The target is 2-amino-thiazoline-4-carboxylic acid hydrolase from Pseudomonadota.

Target sequence: MVKRLGEDEAQSILDAAIRQAAIAEGANLASQAPNGETSMKSFIDHFELWTRGGALEVEVHQATDERFEFDVTRCRYSETYQEMGLGHIGQLLSCNRDECFCEGYDPKIKLERKQTIMAGDARCTFRYRYETENN

Starting nanobody, numbered sequentially along the chain: EVQLVESGGGLVQAGGSLRLSCAASGSISSGSDMGWYRQAPGKQRVVVASIFPLGIALYSNSVKGRFTISRDNAKNTVYLQMNSLKPEDTAVYYCWLPGFPYLEYWGQGTQVTVSS

Backbone model:
């Protein structure tokens, strides 16, 4: 745990600020969609933004209207936080953004991610699904 | 797109101080972190400091207590105040800004040389 000022409260405040910013960025990207209409397909069309900078290496497994599934096999963000001695809060500083970003983009898109490199796993397992309604 | 321009590098004697600035040409999200990296001759580029929302700053162990990172969101600028400089701080210093979700923008670098 990072040594800091009354630190559970400071982490909670930082976490909320980071999550709120990620939701806002997802919503901003969604506002650029024609007629404000988003879908799994439109979300996938933005995937190049995840890899353009070279911070992530990925292996895509499935990309349909209902499922978008890929693994991250290398994450320079994780490497950076480890170099700073901050790997233990890297989930809060970085990885928690991912589900908030998709929530902001389209709340019907749900992320399940059971493994992350930041937590010590060999890869991050991104499993997005488009949640359908029963009516 | 965002362009980053560093300034403030130069030659300084050991024990001296420098202040680096990095100005962004576009709007920076208030929720974005920003940071400084450096690359010494013959070495890989490594992180020096990062600043997160609400002004929360993180430092590599080699610079803690000597360097201070800060940001002015109204000016889209991040600063690195470098005090008690040592010859091993000699490097090209690069400003770094992530874009959402995982984009990266880099400045051109500014040379810092610390003489003994």
């Amino acid at each position: 745990m990072v040594k800091r000022l009354g630190e559970d409260e400071a982490q909670s405040i930082l976490d909320a600020a980071i999550r709120q910013a990620a939701i806002a960025e997802g919503a901003n990207l969604a506002s650029q969609a024609p007629n404000g209409e988003t879908s799994m397909k439109s979300f996938i069309d933005h995937f190049e933004l995840w890899t353009r900078g070279g911070a992530l290496e990925v292996e895509v497994h499935q990309a349909t209207d209902e499922r978008f599934e890929f693994d991250v096999t290398r994450c320079r963000y994780s490497e950076t936080y480890q170099e700073m001695g901050l790997g233990h809060i890297g989930q809060l500083l970085s990885c928690n953004r991912d589900e908030c970003f998709c929530e902001g983009y389209d709340p019907k898109i749900k992320l399940e991610r059971k493994q992350t490199i930041m937590a010590g796993d060999a890869r991050c397992t991104f499993r997005y699904r488009y949640e359908t309604e029963n009516n | 797109e965002v362009q980053l321009v560093e300034s403030g590098g130069g030659l300084v004697q050991a024990g001296g101080s420098l202040r680096l600035s990095c100005a962004a040409s576009g709007s920076i999200s208030s929720g974005s972190d920003m940071g400084w990296y450096r690359q010494a001759p013959g070495k890989q580029r490594v992180v020096v400091a990062s600043i997160f929302p609400l002004g929360i700053a993180l430092y590599s162990n080699s610079v803690k207590g000597r360097f201070t990172i800060s940001r002015d969101n109204a000016k889209n600028t991040v600063y690195l105040q470098m005090n008690s400089l040592k010859p091993e701080d000699t490097a090209v210093y690069y400003c770094w800004l992530p874009g959402f979700p995982y984009l990266e923008y880099w400045g051109q670098g500014t040379q810092v040389t610390v003489s003994s």

All structures and binding effects described here are computed, and none has been measured.

## Design 1: S29H + S50W + I56Y

In the starting nanobody, S29 in CDR1 hydrogen-bonds to target E25. In CDR2, S50 grazes target M84 and I56 rests against target L14.

The triple mutant is predicted to bind more tightly and becomes the reference. H29 keeps the bond to E25, W50 lies against target Y77, T80 and Y81, and Y56 adds target L93. The larger rings may bury more surface, though their contributions cannot be separated here.

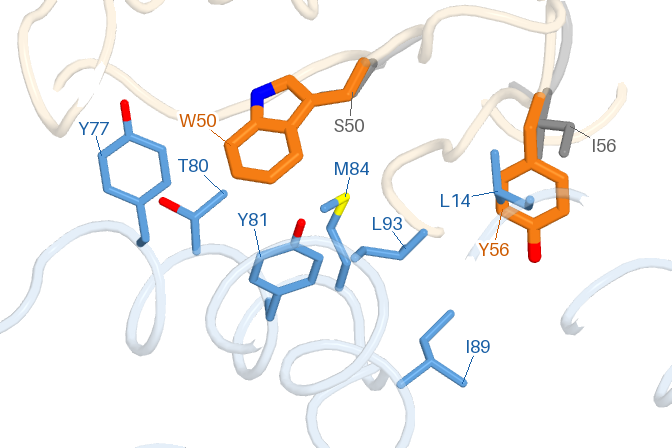
I56Y and S50W near target L14, Y77, T80, Y81 and L93, with old side chains gray, new ones orange and target residues blue. Each close-up shows one of several predicted models, with close polar atoms joined by dashes; the text counts only contacts that most of the models share.

## Design 2: H29S + L54I + E104F

The reference's H29 leans on target E25, L54 in CDR2 touches target I13 and A17, and E104 in CDR3 forms a salt bridge with target R76.

The calculation disfavors this combination. S29 keeps its hydrogen bond but loses its packing, I54 shifts toward target L14, and F104 touches target A55. Giving up the charge pair with R76 is a plausible cost.

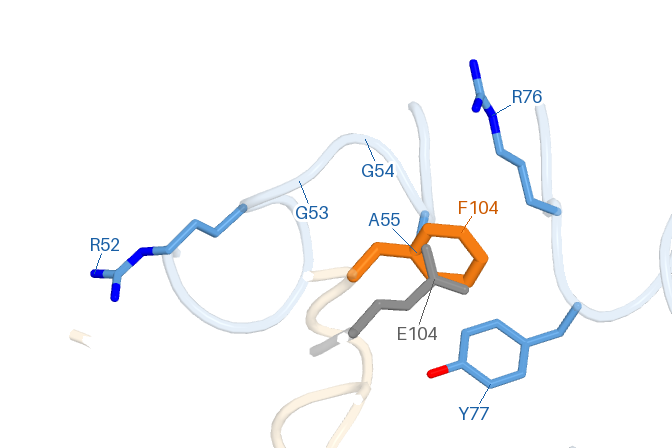
E104F with target R52, A55, R76 and Y77.

## Design 3: D33E

D33 in CDR1 forms a salt bridge with target R97.

Lengthening it by a methylene is predicted to be beneficial, and E33 joins the reference. The bridge persists, while binder F52 gains target L14 and I18, binder V47 gains target E83, and binder L54 loses target A17. The longer acid may let the nanobody settle differently against the target's helices.

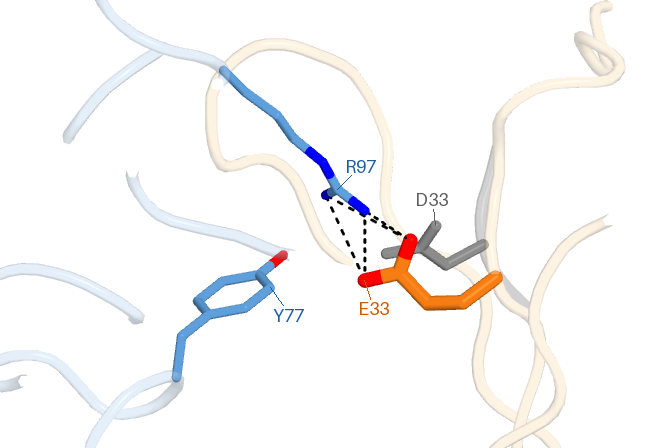
D33E with target Y77 and R97.

## Design 4: Y59W + P98K + Y102I

Y59 in CDR2 only brushes target M84. In CDR3, P98 sits against target Y77, while Y102 nestles among target W50, L56 and Y77 and hydrogen-bonds to target D98.

Weaker binding is predicted. W59 remains peripheral, K98 brings a positive charge close to target R97, and I102 cannot bond to D98. Either the repulsion or the missing bond could be responsible.

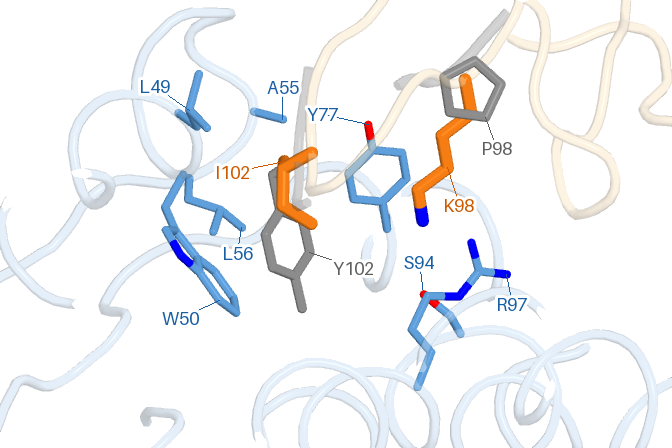
Y102I and P98K with target W50, L56, Y77 and R97.

## Design 5: W50S + P53D + P98A

The reference's W50 covers target T80, Y81 and M84, P53 in CDR2 touches target L14, and P98 meets target Y77.

This set is favored by the calculation and becomes the reference. Neither S50 nor D53 makes a lasting target contact, and A98 hardly reaches Y77. Elsewhere, binder E33 trades its salt bridge for a hydrogen bond to target Y81, and the backbone of binder P101 bonds to target R97. Removing a bulky ring and two prolines may let the loops reseat.

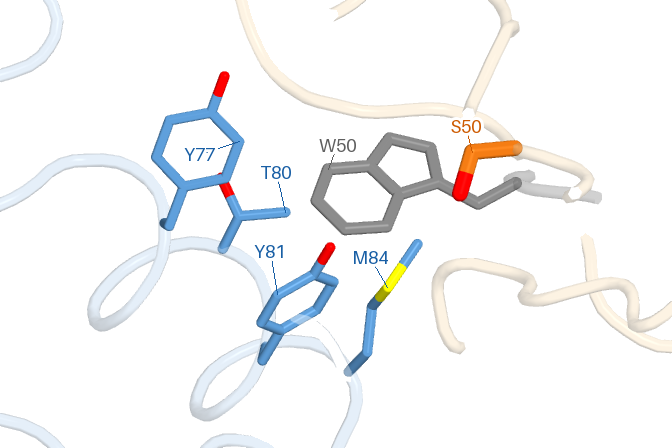
W50S with target Y77, T80, Y81 and M84.

## Design 6: Y56I + A98P + F100Y

Binder Y56 now hydrogen-bonds to target E7 and Q11, and A98 skims target Y77. F100 in CDR3 lies among target A21, A22, E25, R97 and F101.

Together the mutations are predicted to be deleterious. P98 regains its contact with Y77 and Y100 keeps the same neighbors, but I56 cannot make the tyrosine's hydrogen bonds. That loss is a likely contributor.

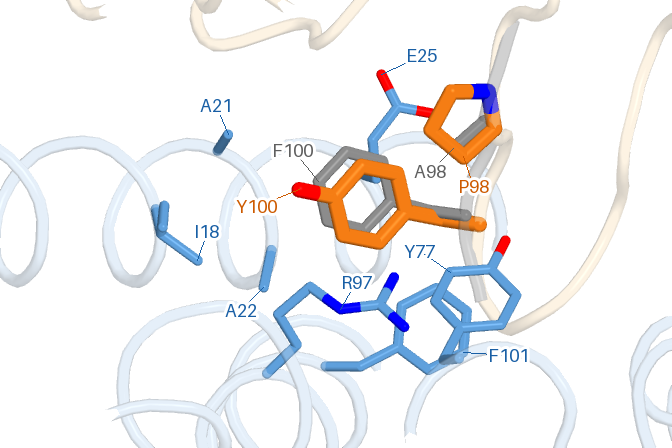
F100Y and A98P with target A21, A22, E25, Y77, R97 and F101.

## Design 7: L54V

Binder L54 rests on a helix at target L14 and A17.

The mutation is predicted to be neutral, so the reference keeps leucine. V54 holds on to L14 and exchanges A17 for target M1, suggesting that a smaller hydrophobic group can serve here.

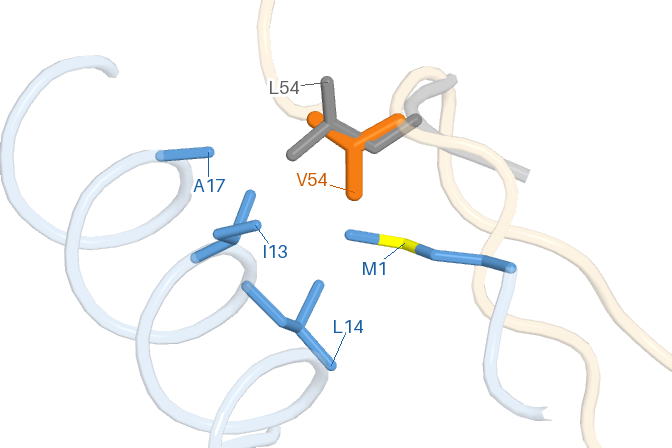
L54V with target M1, L14 and A17.

## Design 8: H29S + G99K + F100Y

Binder H29 and F100 both touch target E25, with F100 also covering target A21 and A22. G99 in CDR3 lightly contacts target R97.

This design is predicted to bind more weakly. S29 nearly loses E25, and K99 finds no steady partner. Y100 bonds to target D98 but leaves A21, A22 and E25. CDR3 also loses backbone hydrogen bonds to target L49 and R97, so replacing the flexible glycine may have disturbed the loop.

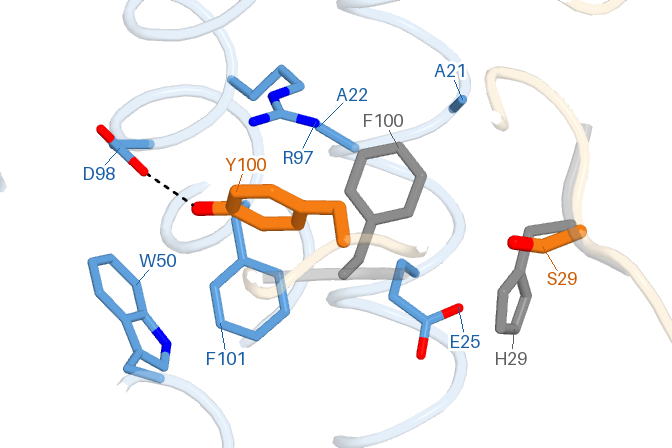
F100Y and H29S with target A21, A22, E25, R97 and D98.

## Design 9: H29A + F52Y + F100I

The reference's H29 bonds to target E25, and F52 in CDR2 meets target L14, I18 and L93. F100 spans from target A21 to R97 and F101.

The calculation strongly disfavors the change. Y52 adds hydrogen bonds to target Y81 and the L93 backbone, but A29 cannot bond to E25, and I100 loses R97 and F101. A branched aliphatic group probably fills this site less well than a flat ring.

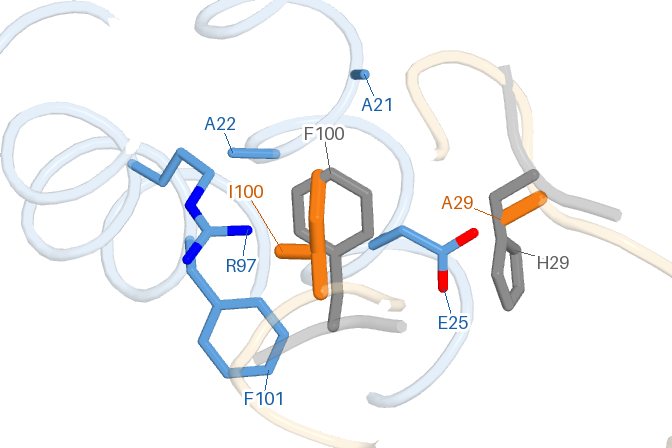
F100I and H29A with target A21, A22, E25, R97 and F101.

## Design 10: A98M + F100M + E104Y

Binder A98 is only just in reach of target Y77, F100 contacts target F101 and its neighbors, and E104 bonds to target R76 and Y77.

The predicted effect is deleterious. M98 touches target Y77 and Y81, M100 gains target I18 but loses F101, and Y104 lies against target G53, A55 and R76. The added packing apparently cannot make up for the lost aromatic contact and salt bridge.

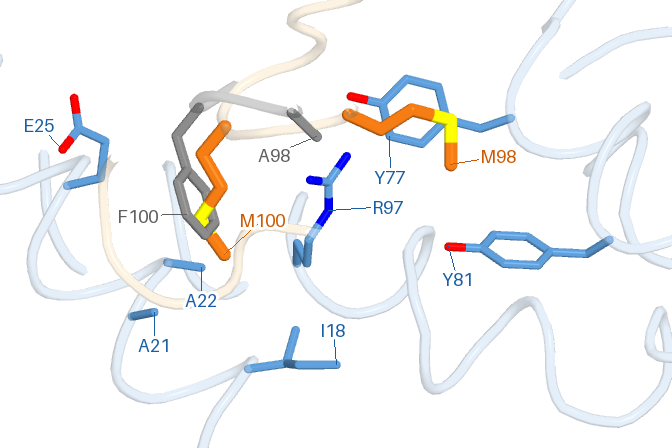
F100M and A98M with target I18, A21, Y77, Y81 and R97.

## Design 11: S30V + L58Y + F100L

S30 in CDR1 grazes target A21, and L58 in CDR2 fits against target Y81, M84 and L86. F100 occupies its site between target A22 and F101.

Binding is predicted to be much weaker. V30 stays marginal, Y58 loses Y81, and L100 loses both A22 and F101. Binder Y56 also gives up its bonds to target E7 and Q11, so the cost may be spread across the interface.

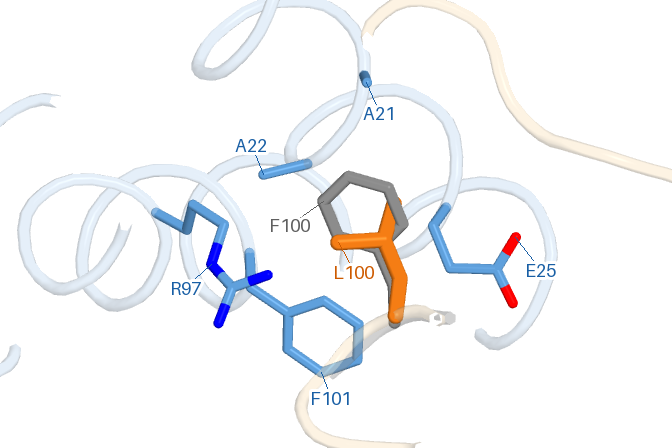
F100L with target A21, A22, E25, R97 and F101.

## Design 12: F52Y + Y102K + L103I

Binder F52 touches target L14, I18 and L93, Y102 bonds to target D98, and L103 in CDR3 lies against target L49 and R52.

These mutations are disfavored by the calculation. Y52 and I103 keep their packing and add hydrogen bonds to the target backbone. K102 forms a salt bridge with D98 but also approaches target R97, where repulsion may offset the gain.

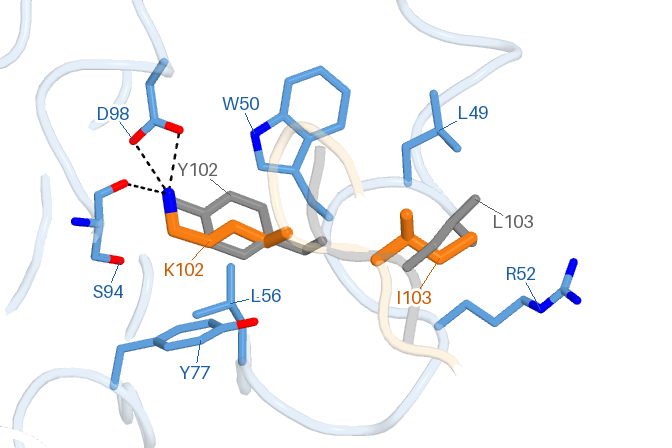
Y102K and L103I with target L49, W50, R52, Y77 and D98.

## Design 13: Y56I

Binder Y56 lies along a helix at target E7, A10, Q11 and L14, hydrogen-bonding to E7 and Q11.

On its own, the reversion is predicted to bind more weakly. I56 retains only L14. This isolates the value of the tyrosine, which probably comes from combining a broad packing surface with a hydroxyl that reaches polar residues.

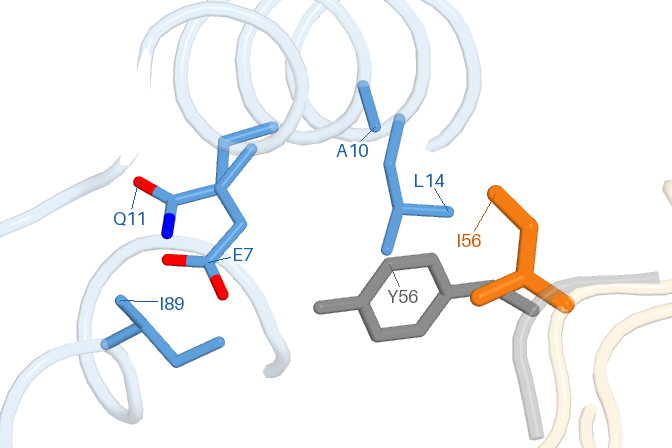
Y56I with target E7, A10, Q11 and L14.

## Design 14: H29S + Y56I + Y102R

All three reference residues make hydrogen bonds: H29 to target E25, Y56 to target E7 and Q11, and Y102 to target D98.

The combination is predicted to be deleterious. S29 and I56 lose those bonds, while R102 pairs with D98 and bonds to target S94 but comes close to target R113. Since Y56I is disfavored alone, the arginine's own effect is unclear.

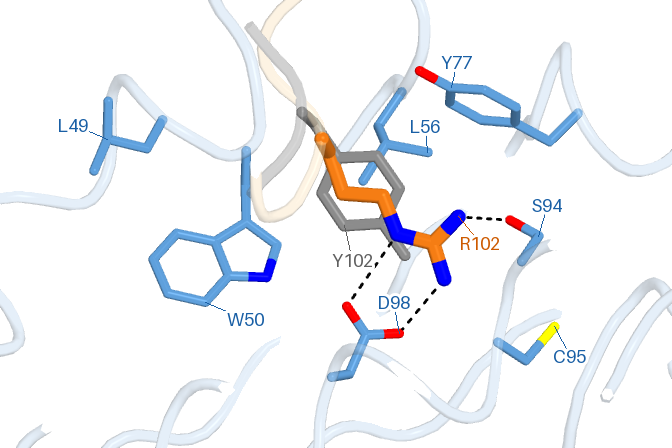
Y102R with target W50, L56, Y77, S94 and D98.

## Design 15: S30V + F52L + Y102F

Binder S30 brushes target A21, and F52 bridges target L14, I18 and L93. Y102 bonds to target D98 and, through its backbone, to target L49.

The calculation predicts far weaker binding. V30 makes little contact, L52 keeps only L93, and F102 stays against target W50 and L56 but loses both bonds. The missing hydroxyl and the thinner packing at binder position 52 may both contribute.

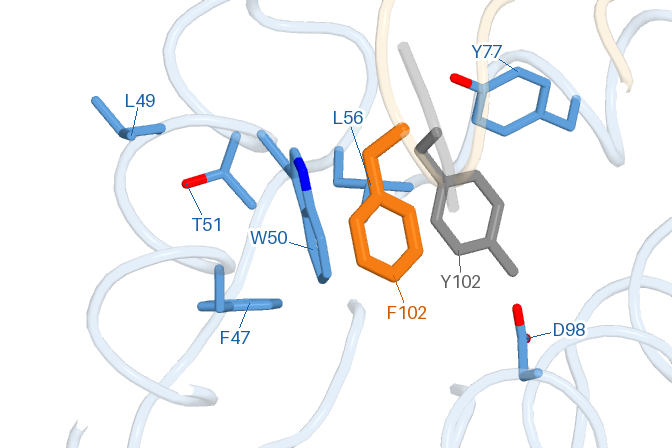
Y102F with target F47, W50, L56, Y77 and D98.

## What the target wants

Design 5 is the best overall. It carries S29H + D33E + P53D + I56Y + P98A and is predicted to bind much more tightly than the starting nanobody, with a confidently modeled interface.

Final sequence: EVQLVESGGGLVQAGGSLRLSCAASGSIHSGSEMGWYRQAPGKQRVVVASIFDLGYALYSNSVKGRFTISRDNAKNTVYLQMNSLKPEDTAVYYCWLAGFPYLEYWGQGTQVTVSS

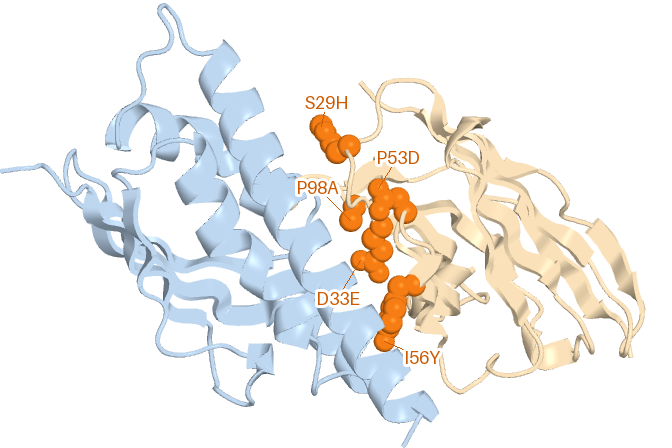
The final complex, with the target pale blue, the binder pale orange and side chains that differ from the start as orange spheres.

The predictions favor aromatic side chains at the main contacts. In CDR3, these are F100 between target A22, R97 and F101, and Y102 against target W50 with a hydrogen bond to D98. In CDR2, they are F52 on the hydrophobic patch of target L14, I18 and L93, and Y56 reaching target E7 and Q11. Every design that replaces one of these is disfavored, though only Y56 is tested alone.

Around them, the calculations favor glutamate over aspartate at binder position 33 and support keeping H29 beside target E25, E104 opposite target R76, and L58 against target Y81, M84 and L86. Binder position 54 accepts leucine or valine, and small residues suffice at 50 and 98.

The predictions argue against aliphatic replacements for the aromatic residues, and against positive charges at binder positions 98, 99 and 102, near the target's arginines. Those mutations mostly appear in combinations, so their individual costs remain uncertain.